# Antibody variants against a bacterial cupin protein

The target is a bacterial (S)-ureidoglycine aminohydrolase cupin domain-containing protein.

Target sequence: MSKVKIEKLSSEEQNKRNISNWPIWKKKRSRFDWFYEAEEECLILKGHVVVETDEGIFHLKKGDFVTFSQGLKCIWDIKEEIKKHYHFKE

Starting antibody Fv, with heavy and light chains each numbered sequentially: VH: EVQLVQSGAEVKKPGSSVKVSCKASGYTFSATIIHWVRQAPGQGLEWIGEIISLDGSTKYNQKFKDRATLTVDKSTSTAYMELSSLRSEDTAVYYCARGVQVLMGGSFLVWGQGTLVTVSS VL: DIQMTQSPSSVSASVGDRVTITCKASQSIYEDLAWYQQKPGKSPKLLIYKATNLESGVPSRFSDSGSGTDFTLTISSLQPEDFATYFCQQNEDSSLTFGGGTKVEIK

The two are predicted to dock like this:
């Protein structure tokens, strides 16, 4: 199973999860290594990111709901300034 | 309770090496990042580097990359920092630290108690 | 490396005073800033992360404002336990850096 899961959530599901109240993260064009000590769920609001992993390359764009598994080692290559809601799970 | 417990104080001669241990308890060690930070007497904090427990991969502050070596032993949940070619200016308290899951990029919630390393002739 | 310039280096204050500490980054770090409190002989304690988020158990008299390059830690009404040294730290870049510290002393 991939450690990156991309899905589309309906407006109803987003409201159910209270995603609009999750904190916001923004980052300019950049490229950096990242390691997930905990699972992250996020909703991409703006931008374009390429996430490189040992399992493949994932393109994130507006409207994607993305889950990053605990233990994922990846490279974030931000092509356009990103804005996202995020939530870390225990 | 999440804890980081470090090895005891050390006195070293210039030119030697020191290896400080940092034992983690109260959480799963296998998917964590351990950071190392030092503080010279009366001075501020200086990041040395980080290590990922999963695969042992490291990043170092460029100032230390030729002299510092970070390792982990997953079987004992212990991280190690070794600093070689010691000089008097390496006299400092050395800390290990860990971030919280809600924080990206290394804000440090949990700190070890610190290990004083004194370098003197 | 992103340099963090912290001022003042020390401040002398009385219980009940409002204390303001500034931290300036050499380039934009967005909101990727943390504040720590350190008492003599102790490890640093996280107060604020992501610029404006108080860590659990930190009194509400501590607050942060700012984004980009200029950040301010405010203690709205200084208490006896707040006499300590305070450090800012950026985590926007993988090479983490700290401010030089501000010692808050009893007047």
């Amino acid at each position: 199973m991939s450690k990156v899961k991309i899905e589309k959530l309906s407006s109803e599901e987003q409201n159910k999860r209270n995603i609009s109240n999750w904190p916001i993260w923004k980052k300019k064009r950049s490229r950096f290594d990242w390691f997930y000590e905990a699972e992250e769920e996020c909703l991409i609001l703006k931008g374009h990111v390429v996430v490189e992993t040992d399992e493949g390359i994932f393109h994130l764009k507006k409207g994607d709901f993305v889950t990053f598994s605990q233990g994922l080692k990846c490279i974030w290559d931000i092509k356009e300034e990103i804005k996202k809601h995020y939530h870390f799970k225990e | 309770e999440v804890q980081l417990v470090q090895s005891g104080a050390e006195v070293k001669k210039p030119g030697s090496s020191v290896k400080v241990s940092c034992k983690a308890s109260g959480y799963t060690f296998s998917a964590t990042i351990i950071h190392w930070v030092r503080q010279a007497p009366g001075q501020g904090l200086e990041w040395i580097g980080e290590i990922i427990s999963l695969d042992g991969s490291t990043k170092y502050n460029q100032k230390f990359k030729d002299r510092a070596t970070l390792t982990v032993d997953k079987s004992t949940s212990t991280a190690y920092m070794e600093l070689s070619s010691l000089r008097s200016e390496d006299t400092a308290v050395y800390y290990c630290a860990r971030g919280v899951q809600v924080l990206m990029g290394g804000s440090f919630l949990v700190w070890g108690q610190g290990t004083l390393v004194t370098v003197s002739s | 490396d992103i340099q963090m310039t912290q001022s003042p280096s020390s401040v002398s204050a009385s219980v009940g005073d409002r204390v303001t500490i500034t931290c300036k980054a050499s380039q934009s770090i967005y909101e990727d800033l943390a504040w720590y409190q350190q008492k003599p002989g102790k490890s640093p304690k996280l107060l604020i992360y992501k610029a404006t988020n108080l860590e659990s158990g930190v009194p509400s008299r501590f607050s942060d404002s700012g984004s980009g390059t200029d950040f301010t830690l405010t203690i709205s009404s200084l208490q006896p336990e707040d006499f300590a040294t305070y450090f800012c730290q950026q985590n926007e870049d993988s090479s983490l850096t700290f401010g030089g510290g501000t010692k808050v002393e009893i007047k």

Every structure and every effect on binding described here comes from computation, not from measurement.

## Step 1

What happens with heavy I33N and light Q27E together?

Result: Predicted affinity is lower, and the starting design remains the current lead. Heavy I33, in CDR-H1, rests against target F35 and E37 and hydrogen bonds to E37 through its backbone, while light Q27 has no stable contact. The variant cannot be placed reliably on the target. Losing a hydrophobic partner for F35 is a plausible cause, though the replacements are not tested separately.

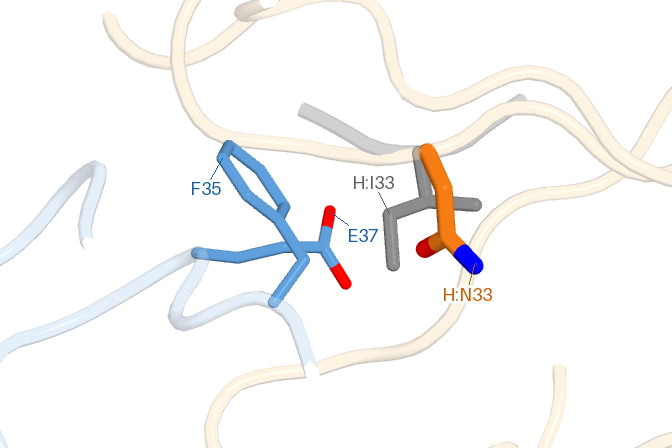
Heavy I33N laid onto the earlier pose, with the old side chain gray, the new one orange, and target F35 and E37 blue. Dashes in these pictures mark polar contacts in a single prediction; only those that persist from model to model count as bonds in the text.

## Step 2

How does the pair heavy T28N and light Y30D fare?

Result: It is predicted to be advantageous, and both replacements enter the current lead. In CDR-L1, light Y30 lies along target K26, K27 and K28. Aspartate stays against K28 and forms a salt bridge with K27, so a negative charge seems to suit this run of lysines. Heavy N28 grazes target Q70, where threonine has no stable contact. Either replacement could contribute.

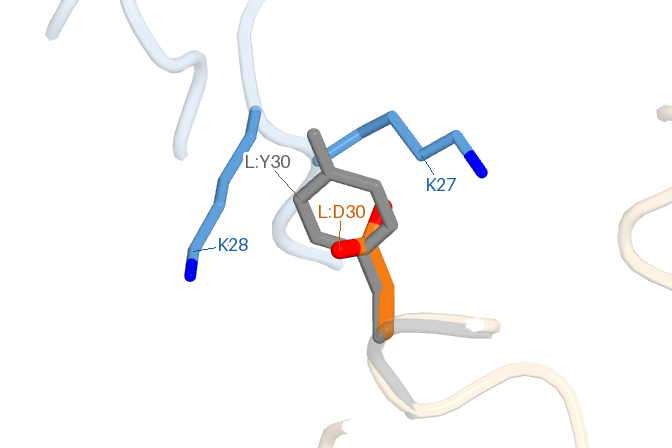
Light Y30D beside target K27 and K28, with the old binder laid onto the new pose.

## Step 3

What follows from heavy I33V with heavy R98A?

Result: The modelled interaction gets weaker, so neither is kept. Valine preserves the contacts of heavy I33, but alanine removes the salt bridge from heavy R98, at the base of CDR-H3, to target E37. Heavy T32 also loses its hydrogen bond to E37, and heavy V102 its packing with target F88. A new hydrogen bond from heavy N28 to target Q70 apparently fails to compensate.

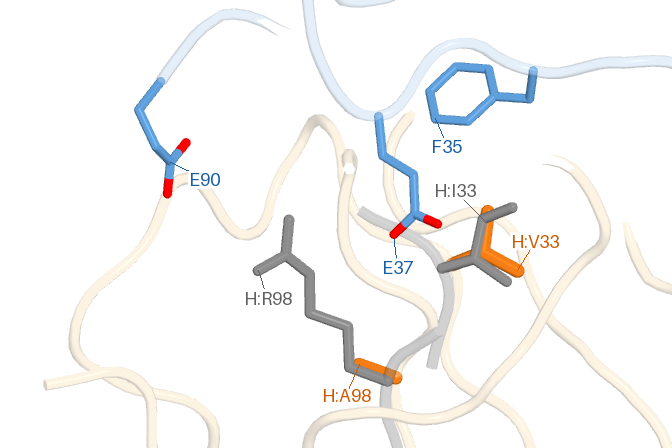
Heavy I33V and R98A with target F35, E37 and E90.

## Step 4

What does heavy R98S do alone?

Result: The predicted effect is negative, and arginine stays. Serine is short and neutral and scarcely reaches target E37. Both the salt bridge and the heavy T32 hydrogen bond disappear, although heavy V102 gains contact with target W34. This single replacement suggests that E37 needs a long, positive partner.

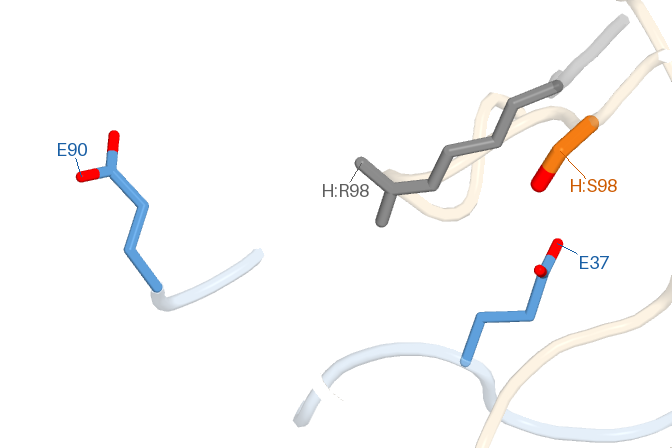
Heavy R98S near target E37 and E90.

## Step 5

What is the effect of heavy L103P, in CDR-H3?

Result: Predicted affinity is much higher, and this variant becomes the current lead. Leucine only brushes target W34 and F88, whereas proline nestles among W25, W34, K84, Y86 and F88. Heavy M104 gains contact with target K27, while heavy V102 loosens from F88. The compact proline ring probably fits this aromatic pocket well and may also steady the loop.

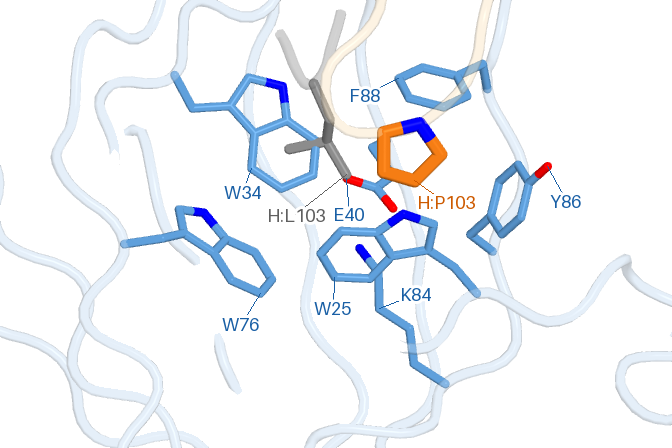
Heavy L103P among target W25, W34, K84, Y86 and F88.

## Step 6

How does heavy D55S, in CDR-H2, compare?

Result: It is a far poorer predicted binder and is set aside. Heavy D55 forms a salt bridge with target K73, while serine makes no lasting contact. The heavy T32 hydrogen bond to target E37 and the heavy L54 contact with target G71 also go, suggesting that the disturbance spreads beyond the charge pair.

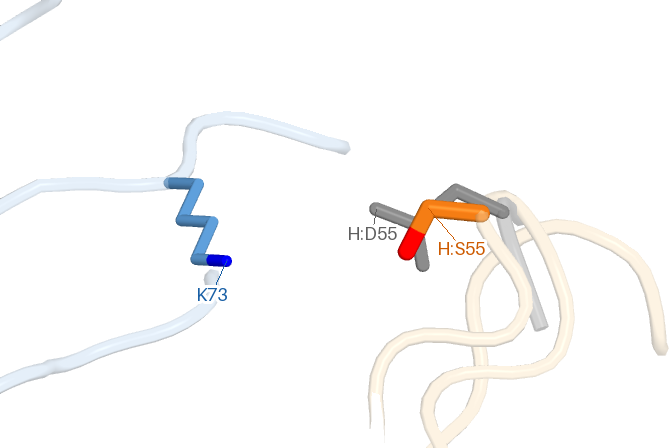
Heavy D55S beside target K73.

## Step 7

What if heavy P103W and M104W are made together?

Result: The pair is predicted to be damaging, and the current lead stands. Heavy W103 retains proline's partners and adds target F32, Y36, E40 and W76, with a hydrogen bond to E40. However, heavy M104 touches target W25, K27, F32 and W34, and W104 keeps only W25. Light D30 also loses hold of target K28. Two bulky rings may fill the pocket at the expense of neighbouring contacts.

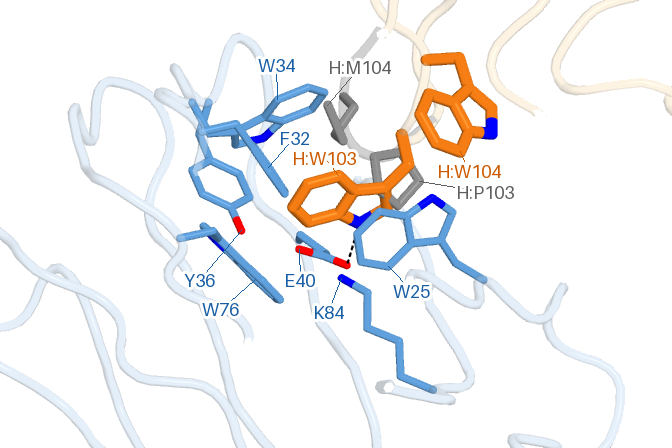
Heavy P103W and M104W with target W25, F32, W34, Y36, E40, W76 and K84.

## Step 8

What does heavy V102L change?

Result: It is predicted to be tolerated, with essentially no effect, and the current lead keeps valine. This CDR-H3 residue only skims target Y86 and F88. The longer leucine settles against Y86, but that contact brings no evident benefit.

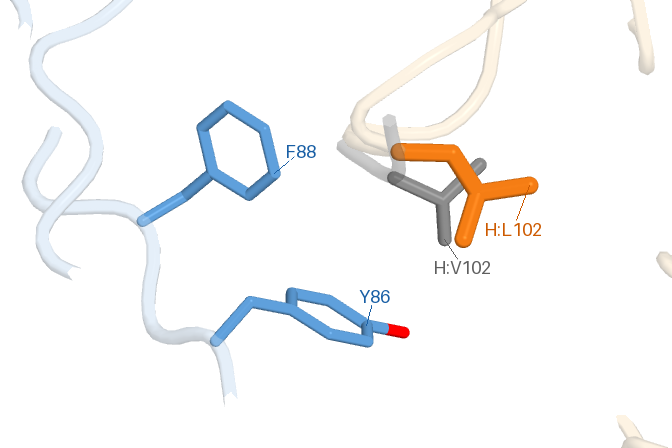
Heavy V102L near target Y86 and F88.

## Step 9

What happens with heavy D55G?

Result: The modelled interaction gets weaker, so aspartate is retained. Glycine has no side chain to offer target K73, and the salt bridge vanishes. Together with the serine variant, this points to the value of a negative charge here.

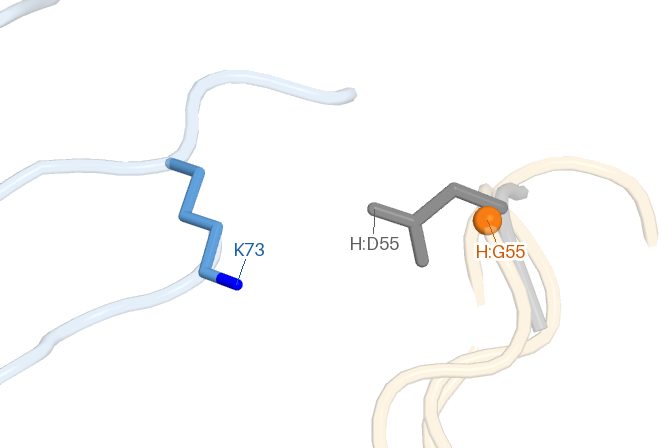
Heavy D55G beside target K73.

## Step 10

How do heavy N28T and V102G fare together?

Result: Predicted affinity is lower, and neither is carried forward. Threonine gives up the hydrogen bond that heavy N28 now makes to target Q70. Heavy G102, like valine, has only marginal contacts, but heavy P103 slips from target K84 and Y86, and heavy M104 from target K27. Glycine may make the loop too flexible, although its share of the loss is not isolated.

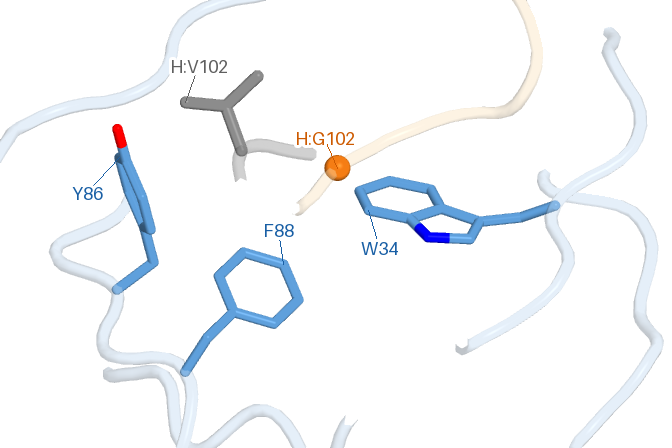
Heavy V102G with target W34, Y86 and F88.

## Step 11

What comes of heavy D55L with heavy P103T?

Result: The predicted effect is negative, leaving the current lead unchanged. Leucine lies against target K73 but cannot pair with its charge, and threonine keeps only target Y86 from proline's pocket. The antibody shifts: heavy Q101 reaches target W34 and the backbone of F35 and E37, while heavy T32 and L54 lose contacts. Both replacements plausibly carry a cost.

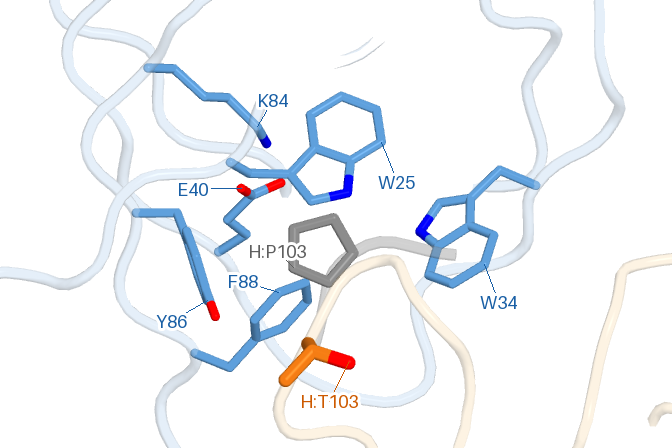
Heavy P103T among target W25, W34, E40, K84, Y86 and F88.

## Step 12

What about heavy L54E and V102P?

Result: This is a much poorer predicted binder, and both are dropped. Heavy L54, in CDR-H2, covers target F35 and G71, whereas heavy V102 makes little contact. The variant has no reliable modelled position, so contacts cannot explain the outcome. A charge beside F35, or consecutive prolines constraining CDR-H3, could be responsible.

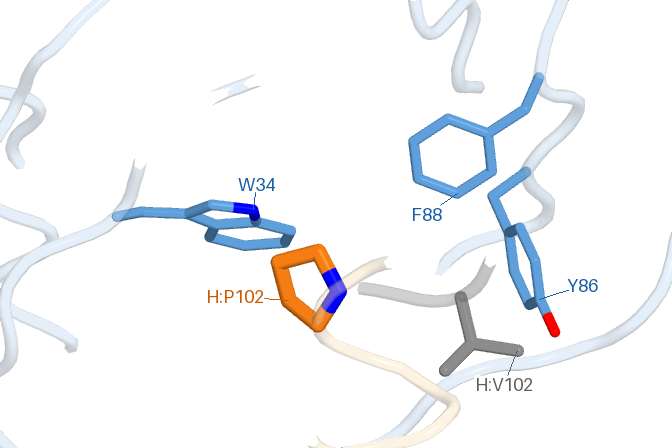
Heavy V102P laid onto the earlier pose, near target W34, Y86 and F88.

## Step 13

What do heavy A31M and T32Y do in CDR-H1?

Result: They are predicted to be severely damaging and are not kept. Methionine touches target Q70, as alanine does. Tyrosine leans on target E37 in place of threonine's hydrogen bond, and the heavy R98 salt bridge to E37 is lost, along with the heavy L54 contact with target G71. The large ring may crowd the polar network around E37, though methionine could also contribute.

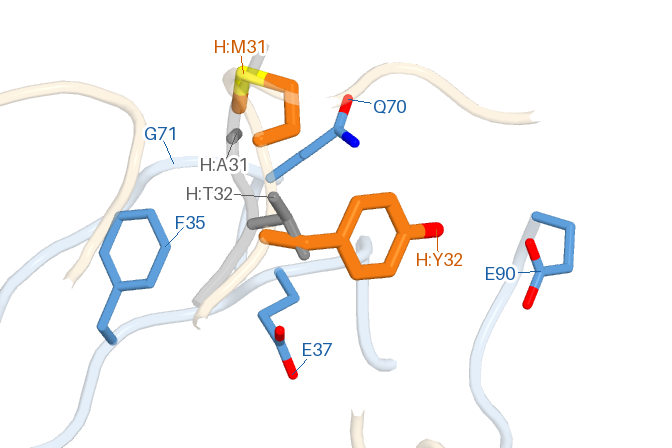
Heavy A31M and T32Y with target F35, E37, Q70, G71 and E90.

## Step 14

How does heavy I52H, in CDR-H2, compare?

Result: The modelled interaction gets much weaker, and isoleucine stays. Both side chains sit against target F35, so the contacts alone do not explain the drop. The flat, more polar histidine may be a poor substitute for a branched hydrocarbon beside that ring.

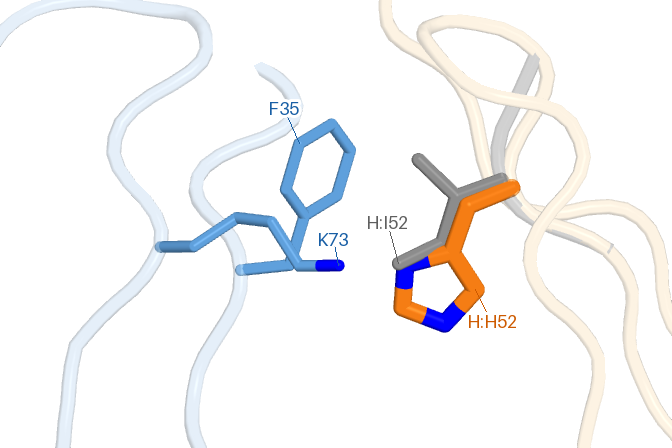
Heavy I52H near target F35 and K73.

## Step 15

What follows from heavy V102M with light E31D?

Result: Predicted affinity is higher, and both join the current lead. Methionine rests on target Y86, and the backbone of heavy P103 gains a hydrogen bond to target W25. Light D31 just reaches target K26, where glutamate has no stable contact. Leucine also meets Y86 without benefit in step 8, so the new hydrogen bond or the light chain replacement may matter more than that packing.

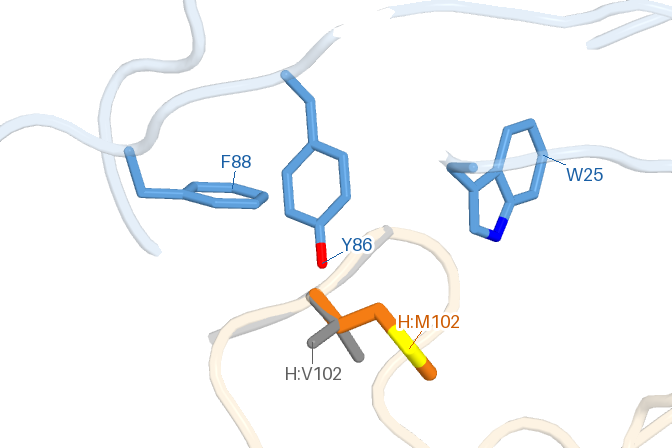
Heavy V102M with target W25, Y86 and F88.

## Step 16

What is the effect of heavy M102W with light D32Y?

Result: The predicted effect is strongly negative, and the current lead holds. Tryptophan leaves target Y86 for W25, F32, W34, W76, K84 and F88, and heavy P103 loses its hydrogen bond to W25. Light Y32 hydrogen bonds to W25 and touches target K27, but sacrifices aspartate's salt bridge with it. Light D30 gains a salt bridge with target K28, yet both it and light K50 lose hydrogen bonds to the target backbone. Crowding, the missing charge, or both may outweigh the new contacts.

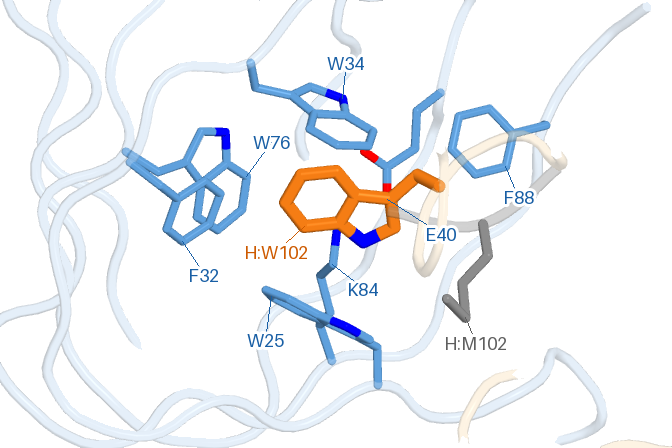
Heavy M102W among target W25, F32, W34, W76, K84 and F88.

## The best design and what the target wants

The best design is the step 15 variant, a far better predicted binder than the start. It carries heavy T28N, V102M and L103P, with light Y30D and E31D.

Its sequence: VH: EVQLVQSGAEVKKPGSSVKVSCKASGYNFSATIIHWVRQAPGQGLEWIGEIISLDGSTKYNQKFKDRATLTVDKSTSTAYMELSSLRSEDTAVYYCARGVQMPMGGSFLVWGQGTLVTVSS VL: DIQMTQSPSSVSASVGDRVTITCKASQSIDDDLAWYQQKPGKSPKLLIYKATNLESGVPSRFSDSGSGTDFTLTISSLQPEDFATYFCQQNEDSSLTFGGGTKVEIK

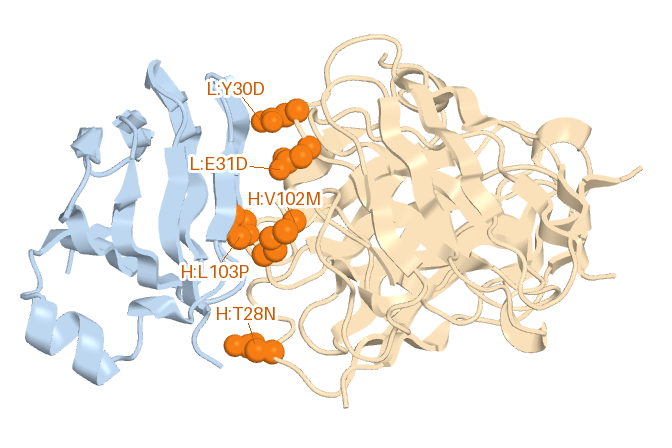
The final complex, with the target pale blue, the binder pale orange, and side chains that differ from the start as orange spheres.

The predictions favor a compact proline at heavy 103 in the pocket formed by target W25, W34, K84, Y86 and F88, flanked in the best design by methionines. Around target F35, they favor aliphatic side chains at heavy 33, 52 and 54, with the clearest evidence for I52.

They also favor matched charges: heavy R98, supported by the small hydroxyl side chain of T32, for target E37, and heavy D55 for target K73. The best design also pairs heavy K59 with target D33 and presents acidic light D30, D32 and E92 to target K27 and K28.

The predictions discourage removing the charges at heavy 55 and 98 or placing polar side chains against target F35. Variants with large aromatic replacements in CDR-H3 or at position 32 of either chain also fare worse, as do those with glycine or proline at heavy 102, although all of these come in pairs of replacements. Added contacts do not by themselves raise predicted affinity, particularly when existing salt bridges and hydrogen bonds are lost.